# Side-chain changes in a nanobody directed at a Phyllobacteriaceae toxin

The site on this toxin from Phyllobacteriaceae posed a problem of mixed chemistry. Its helices placed hydrophobic side chains beside acidic and basic ones, while an adjacent strand offered backbone hydrogen bonds among arginines. A binder had to cover the nonpolar surface while accommodating the charges around it. All structures and binding effects described here were computed, and would need to be confirmed by experiment.

The target sequence, possibly one domain of the toxin, was: MAHRIRLRPRARADMLDIWKYVAAENERAAEKIIARINDVFLLLASEPEAGRRRSELSEGLRSFPAGSYVVFYEVREKTVDIVRVVSGYRDITGDLMNE

The starting nanobody (VHH) was: QVQLQESGGGLVQAGGSLKLSCTASGLISYIVSMGWFRQIARKKREFVASIFFIGGVTNYLDSVKGRFIISRDDAKNTLYLQMNSLKPEDTAVYYCAALGNVGPNDTTDYEVYWGQGTQVTVSS

Predicted starting complex, target first:
Amino acid sequence: MAHRIRLRPRARADMLDIWKYVAAENERAAEKIIARINDVFLLLASEPEAGRRRSELSEGLRSFPAGSYVVFYEVREKTVDIVRVVSGYRDITGDLMNE
Amino acid sequence: QVQLQESGGGLVQAGGSLKLSCTASGLISYIVSMGWFRQIARKKREFVASIFFIGGVTNYLDSVKGRFIISRDDAKNTLYLQMNSLKPEDTAVYYCAALGNVGPNDTTDYEVYWGQGTQVTVSS
């Protein structure tokens, strides 16, 4: 049984922010970034444990790169919960999970 | 619900070509991307190629770039993978996958749909 992909509210906000930020300058670039992130969602649904463990940030957390962005997620019984999608240029700390 | 039906797998000699097809049916209007994955025996599935429906953006696994071409026929709701210059290491079960945004009122989830897989065997 393949996992469903569930975006937590903050991750949904992250995706909208990415679109707004990038599309303001170049809609084609925004399409490419969203496409890359969607590719990662497909991969994680098939291989939920493909991402690097990030227990130092939060128990059960994993991360997987999507170009210059990083997808943070947790694996549940029937879903992959997307916790955050953030620029790889940010300082990644435990505070990220509380924003 | 979305159903994916794959075809086109088989046995081919190294250097040869195959074209895989994946026809989508059901509630297909919510599909936002489709792609191909493959699974070599006793290994995890790996991404091969994808197409994002907005803008037609394609992506490929590095080892297949220049050899495989993903395409879509919107009128037939069919995804294709043209596989050229096949190598024994391309031997795998190939799966069609689709990512669908769940319903007009639920933009926070994606359903993931898989075909049953089609075997591609490349002999040396």
């Amino acid at each position: 049984m393949a996992h469903r992909i569930r975006l937590r509210p903050r991750a949904r906000a992250d995706m909208l922010d990415i679109w707004k930020y990038v599309a303001a300058e170049n809609e084609r670039a925004a399409e490419k970034i969203i496409a890359r992130i969607n590719d990662v969602f497909l991969l994680l649904a098939s291989e939920p444990e493909a991402g690097r463990r990030r227990s130092e940030l939060s128990e059960g957390l994993r991360s997987f790169p999507a170009g210059s962005y990083v997808v943070f997620y947790e694996v549940r019984e029937k879903t992959v919960d997307i916790v955050r999608v953030v620029s790889g240029y940010r300082d990644i700390t435990g505070d990220l999970m509380n924003e | 619900q979305v159903q994916l039906q794959e075809s086109g797998g088989g046995l081919v000699q190294a250097g040869g070509s195959l074209k895989l097809s994946c026809t989508a049916s059901g509630l297909i209007s919510y599909i936002v991307s489709m792609g191909w994955f493959r699974q070599i025996a006793r290994k995890k599935r790996e991404f091969v190629a994808s197409i994002f429906f907005i803008g037609g953006v394609t992506n490929y696994l590095d080892s297949v770039k220049g050899r495989f071409i993903i395409s879509r026929d919107d009128a037939k709701n069919t995804l294709y993978l043209q596989m050229n210059s096949l190598k024994p290491e391309d031997t795998a079960v190939y799966y069609c996958a689709a990512l669908g945004n769940v319903g007009p009122n639920d933009t926070t989830d994606y359903e993931v749909y898989w075909g049953q897989g089609t075997q591609v065997t490349v002999s040396s």

Residues were numbered sequentially along each chain, without an antibody numbering scheme. In the starting model, the binder's CDR2 lay along the target helix bearing Glu31, Ala35 and Asp39, its framework met target Leu42, Leu43 and Glu47, and its CDR3 paired with the target strand at Ile5 and Leu7. Each mutant was made from and compared with the working design, the best obtained up to that point.

## T107Y

The T107Y mutant was predicted to bind about as well as the starting design. Binder Thr107 had only grazed target Arg12, and tyrosine found no lasting partner, so the ring apparently added nothing. Threonine was retained.

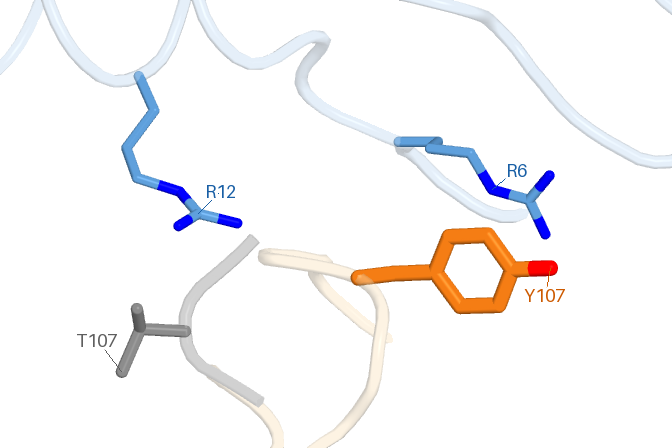
T107Y near target Arg6 and Arg12, with the old binder laid onto the new pose, the old side chain gray, the new one orange and target residues blue. Here and below, any dashes link polar atoms that lie close in one sampled model; the text follows the consensus of the predictions, so the two can differ.

## V57K

When modelled, V57K appeared to impair binding severely and was discarded. Binder Val57 had rested against target Glu31, Lys32 and Ala35, whereas the mutant could not be placed reliably. A long cation may have suited neither the small alanine patch nor the neighbouring lysine.

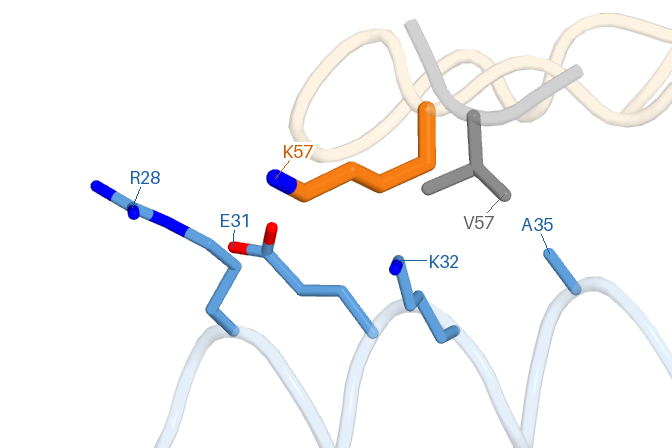
V57K beside target Arg28, Glu31, Lys32 and Ala35.

## Y110H

With Y110H, predicted binding deteriorated sharply, and tyrosine stayed. Binder Tyr110 had paired its backbone with target Ile5 and packed against Ile5, Leu7 and Phe41. Histidine gave no dependable complex, plausibly because its smaller, more polar ring covered this hydrophobic patch poorly.

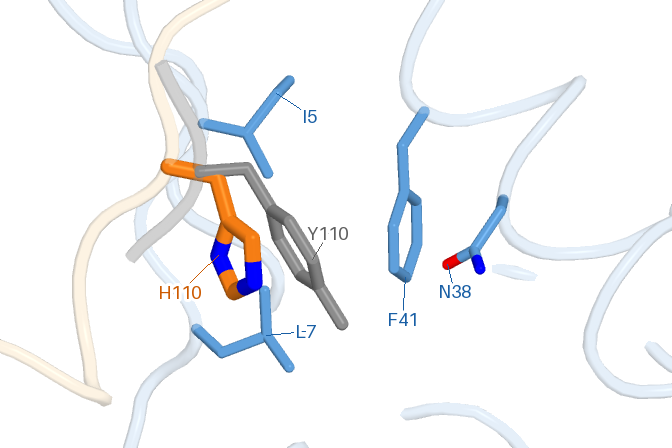
Y110H among target Ile5, Leu7, Asn38 and Phe41.

## D109F

The D109F mutant was essentially no different in computed binding and was not adopted. Phenylalanine lay against target Arg4 and Arg6 as aspartate had, although binder Thr108 lost contact with target Arg12. In this arrangement of the loop, the negative charge seemed dispensable.

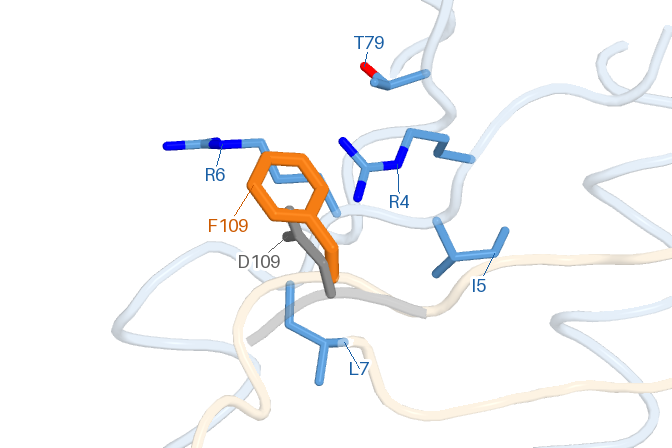
D109F with target Arg4, Ile5, Arg6, Leu7 and Thr79.

## N59K

The N59K change appeared in the model to weaken binding greatly and was dropped. Binder Asn59 had hydrogen-bonded to target Asp39, but lysine left the binding mode uncertain. Although complementary in charge to that aspartate, it may have been too long for the position.

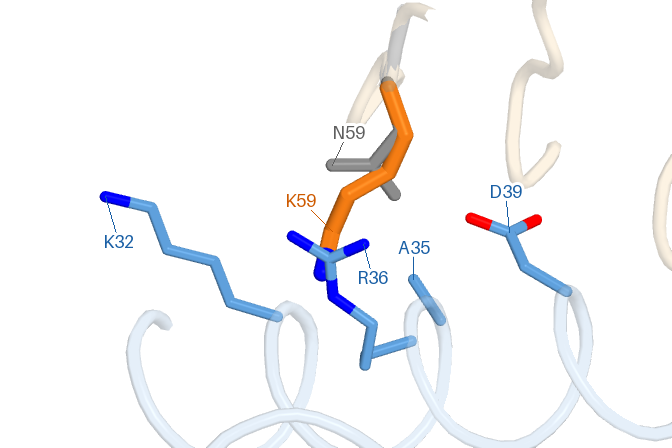
N59K laid onto the earlier design's pose, with target Lys32, Ala35, Arg36 and Asp39.

## T108I

With T108I, predicted binding improved greatly, and this mutant became the working design. Binder Thr108 had paired its backbone with target Leu7 and touched Arg12, whereas isoleucine lay against target Arg4. Its neighbour, binder Asp109, left target Arg6, formed a backbone pairing with Ile5, and both packed against Leu7 and hydrogen-bonded to its backbone. The benefit therefore probably came from a shift in how the loop aligned with the strand, as well as from the isoleucine's own contact.

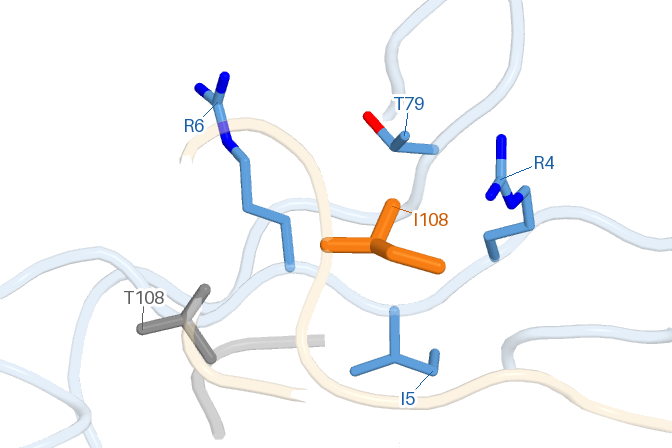
T108I with target Arg4, Ile5, Arg6 and Thr79, the old binder laid onto the new pose.

## D109E

The D109E mutant was predicted to be a far weaker binder and was set aside. In the working design, binder Asp109 held the backbone of target Ile5 and Leu7 and formed a salt bridge with Arg12. Glutamate instead bridged to target Arg4 and touched Arg6, while binder Ile108 took up the former threonine contacts. An extra methylene apparently undid the new alignment.

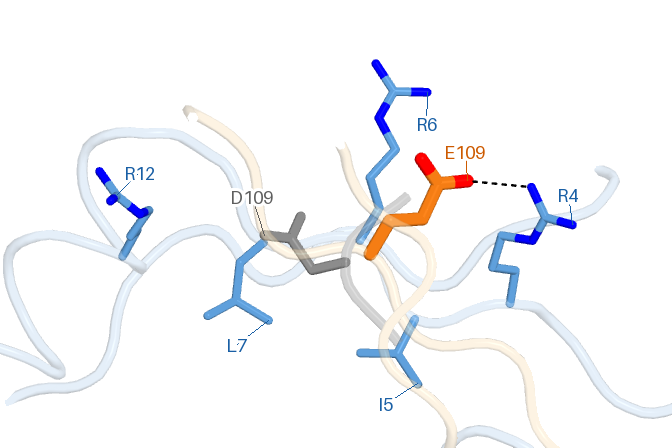
D109E with target Arg4, Ile5, Arg6, Leu7 and Arg12.

## D106G

Modelling D106G indicated a large loss of binding, so aspartate was kept. Neither residue contacted the target steadily, yet binder Ile108 left target Arg4, and binder Asp109 lost its hydrogen bonds to target Ile5 and Leu7. Glycine may have loosened the loop that presented them.

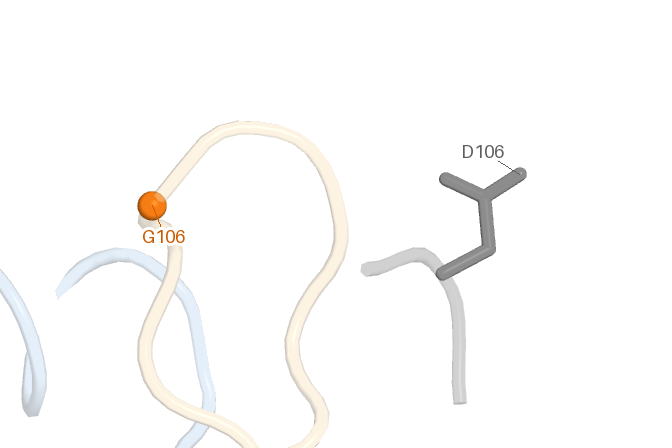
D106G, the old binder laid onto the new pose, with no target residue close enough to draw.

## E111D

With E111D, computed binding fell steeply, and the change was rejected. Aspartate preserved the packing and salt bridge of binder Glu111 with target Arg4. However, binder Ile108 moved to target Leu7 and Arg12, and binder Asp109 lost its pairing with target Ile5. Reaching the same arginine with a shorter side chain may have pulled the loop out of alignment.

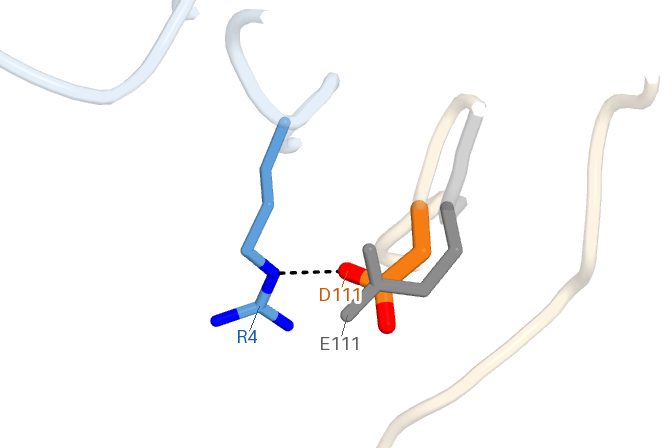
E111D beside target Arg4.

## F52W

The F52W mutant was expected to bind much more weakly and was not kept. Binder Phe52 had covered target Ile34 and Ala35, whereas tryptophan covered Ala35 and Asn38. Binder Thr58 gained a backbone hydrogen bond to target Lys32, but binder Ile54, Val57 and Asn59 lost contacts with target Glu31, Ala35 and Asp39, respectively. The larger ring probably displaced CDR2.

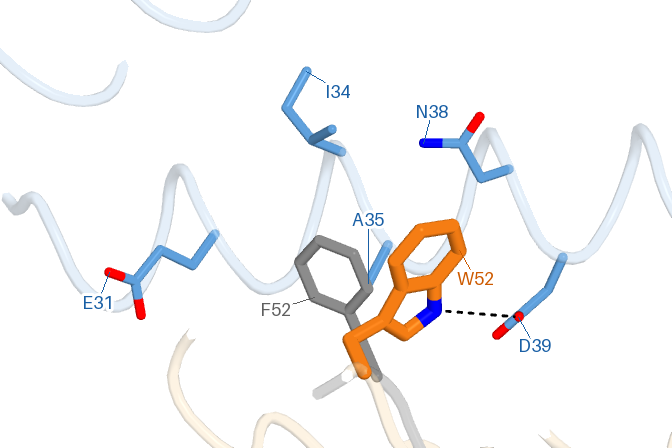
F52W against target Glu31, Ile34, Ala35, Asn38 and Asp39.

## G55N

In the model, G55N left binding essentially unaffected, and glycine remained. The backbone hydrogen bond from binder Gly55 to target Arg28 gave way to glancing contacts with Arg28 and Glu31, and some CDR2 packing was lost. New backbone hydrogen bonds, from binder Thr58 to target Lys32 and from binder Val112 to target His3, may have compensated.

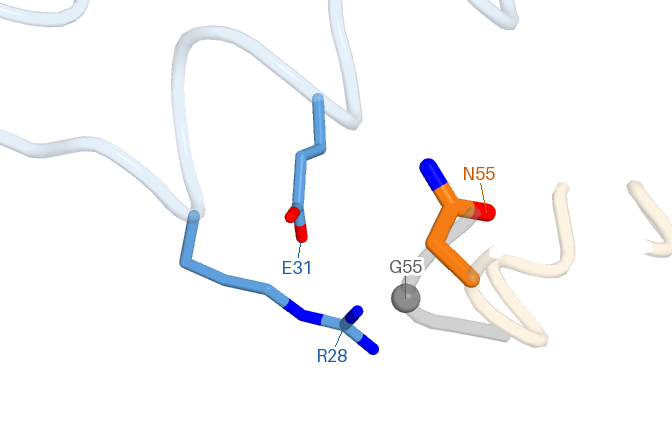
G55N near target Arg28 and Glu31.

## T107R

With T107R, predicted binding deteriorated greatly, so threonine was again retained. Binder Thr107 had only brushed target Arg6, but arginine brought a like charge close to it, and binder Asp109 lost its salt bridge with target Arg12. Repulsion would explain the contrast with the uncharged tyrosine tolerated in the starting design.

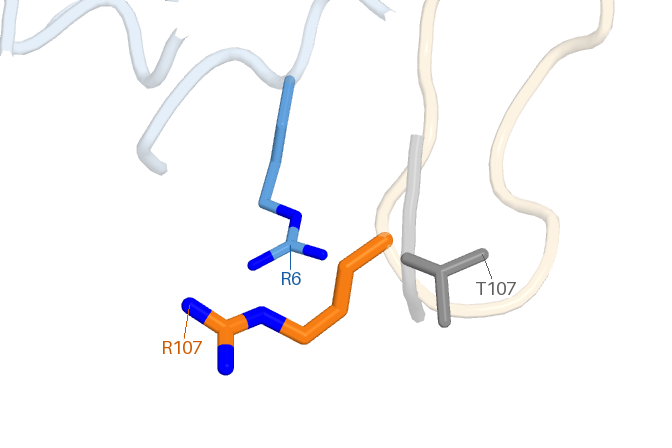
T107R beside target Arg6.

## Y110F

The Y110F mutant roughly matched the working design in predicted binding and was not carried forward. Phenylalanine kept the backbone pairing with target Ile5 and the packing against Ile5, Leu7 and Phe41. Together with the histidine result, this suggested that the hydrophobic ring mattered and the hydroxyl did not.

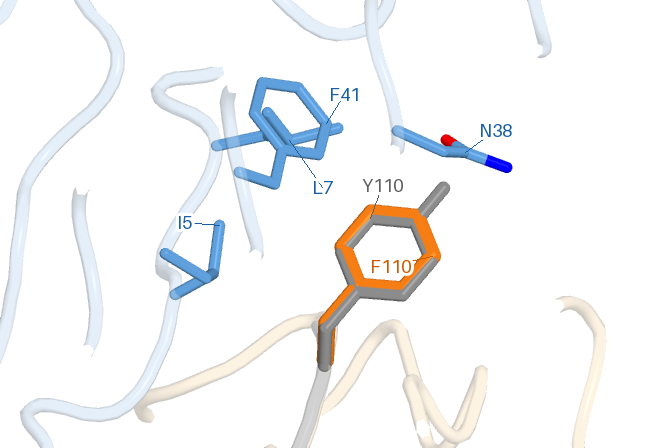
Y110F among target Ile5, Leu7, Asn38 and Phe41.

## G55I

Once modelled, G55I appeared to impair binding heavily and was discarded. Binder Gly55 had bonded through its backbone to target Arg28, but no credible placement emerged with isoleucine. Since asparagine was tolerated, the turn may have required a backbone geometry accessible to glycine and asparagine but unfavourable for a β-branched residue.

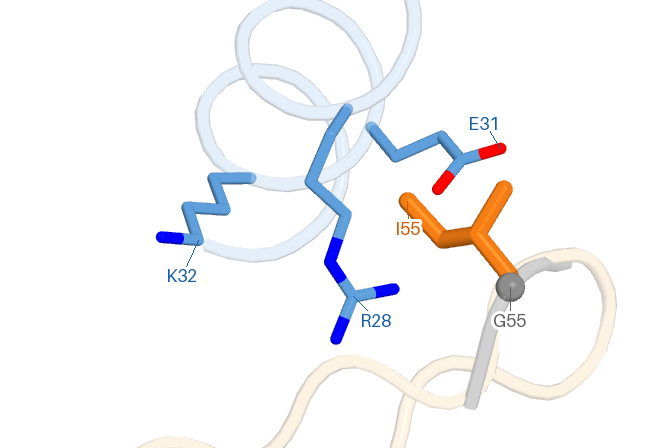
G55I laid onto the earlier design's pose, with target Arg28, Glu31 and Lys32.

## S50R

With S50R, computed binding dropped far below that of the working design, which stood unchanged. Binder Ser50 had hydrogen-bonded to target Asp39, and the arginine mutant had no well-defined pose. As with lysine at binder position 59, a favourable charge probably could not offset excess length.

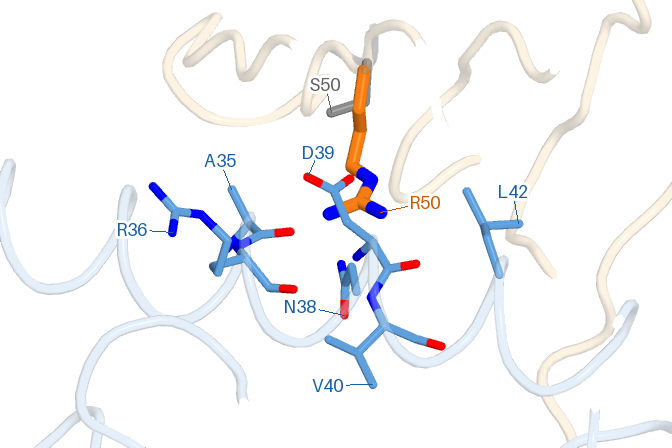
S50R laid onto the earlier design's pose, with target Ala35, Arg36, Asn38, Asp39, Val40 and Leu42.

## L99F

The L99F mutant was a much weaker binder by prediction, and leucine stayed. Binder Leu99 had fitted against target Asn38 and Leu42, whereas phenylalanine yielded no trustworthy complex. The rigid ring may have been too bulky for this space.

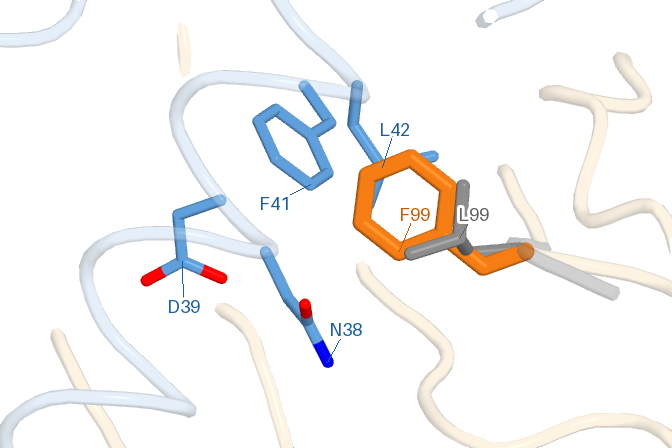
L99F laid onto the earlier design's pose, with target Asn38, Asp39, Phe41 and Leu42.

## I108D

The modelled I108D change appeared to reduce binding greatly and was rejected. Aspartate exchanged the isoleucine's contact with target Arg4 for a salt bridge to Arg12 and a backbone pairing with Leu7. Binder Asp109 gained a salt bridge to target Arg4 but lost its hydrogen bonds to Ile5 and Leu7. The loop resembled its starting alignment, a reversal for which the new ion pairs apparently did not compensate.

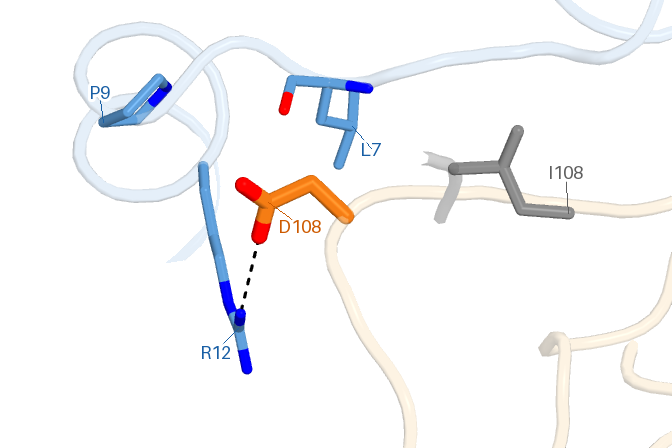
I108D with target Leu7, Pro9 and Arg12, the old binder laid onto the new pose.

## S33T

With S33T, predicted binding improved over the working design, and the change was kept. Binder Ser33, in CDR1, had scarcely reached target Asn38 and Leu42, whereas threonine both hydrogen-bonded to Asn38 and packed against it. Binder Arg45, Phe52 and Ala97 also gained packing against target Glu47, Glu31 and Leu42, respectively. The added methyl group may have filled a gap while orienting the hydroxyl.

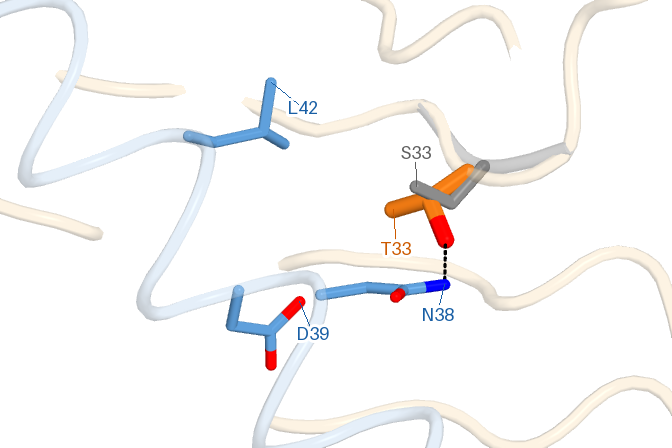
S33T beside target Asn38, Asp39 and Leu42.

## S33T+T108I

The best design overall carried S33T+T108I. It was predicted to bind far better than the starting nanobody, and its interface was modelled with confidence.

Its sequence was: QVQLQESGGGLVQAGGSLKLSCTASGLISYIVTMGWFRQIARKKREFVASIFFIGGVTNYLDSVKGRFIISRDDAKNTLYLQMNSLKPEDTAVYYCAALGNVGPNDTIDYEVYWGQGTQVTVSS

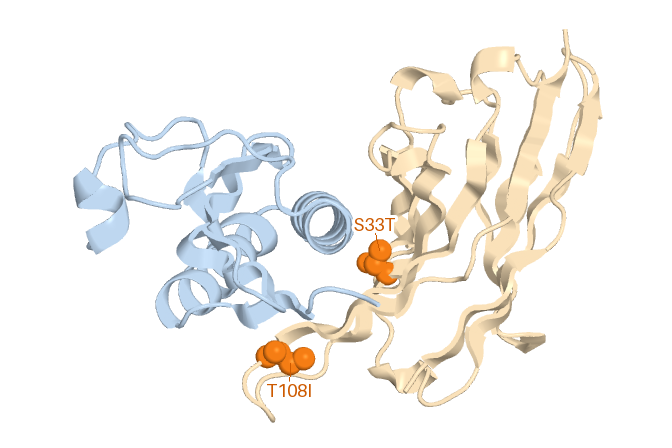
The whole final complex, with the target pale blue, the binder pale orange and the S33T+T108I side chains as orange spheres.

Along the target strand, the predictions favoured a precisely aligned CDR3. Binder Ile108 and Glu111 met target Arg4, binder Asp109 engaged the strand backbone and target Arg12, and tyrosine or phenylalanine at binder position 110 covered target Ile5, Leu7 and Phe41. Binder Asp106 seemed to support this arrangement indirectly.

On the helical surface, they favoured compact polar residues, with binder Thr33 facing target Asn38 and binder Ser50 and Asn59 facing target Asp39. Binder Phe52, Val57 and Leu99 supplied hydrophobic packing around them, and position 55 accepted glycine or asparagine. The framework contacts, including binder Phe37 against target Leu42 and Leu43, were never varied.

The predictions disfavoured long cations at binder positions 50, 57, 59 and 107, larger aromatics at 52 and 99, isoleucine at 55, glycine at 106, aspartate at 108 and histidine at 110. Even exchanging one acid for the other at 109 or 111 was costly, suggesting that side-chain size and backbone alignment mattered more at this site than simply matching the target's charges.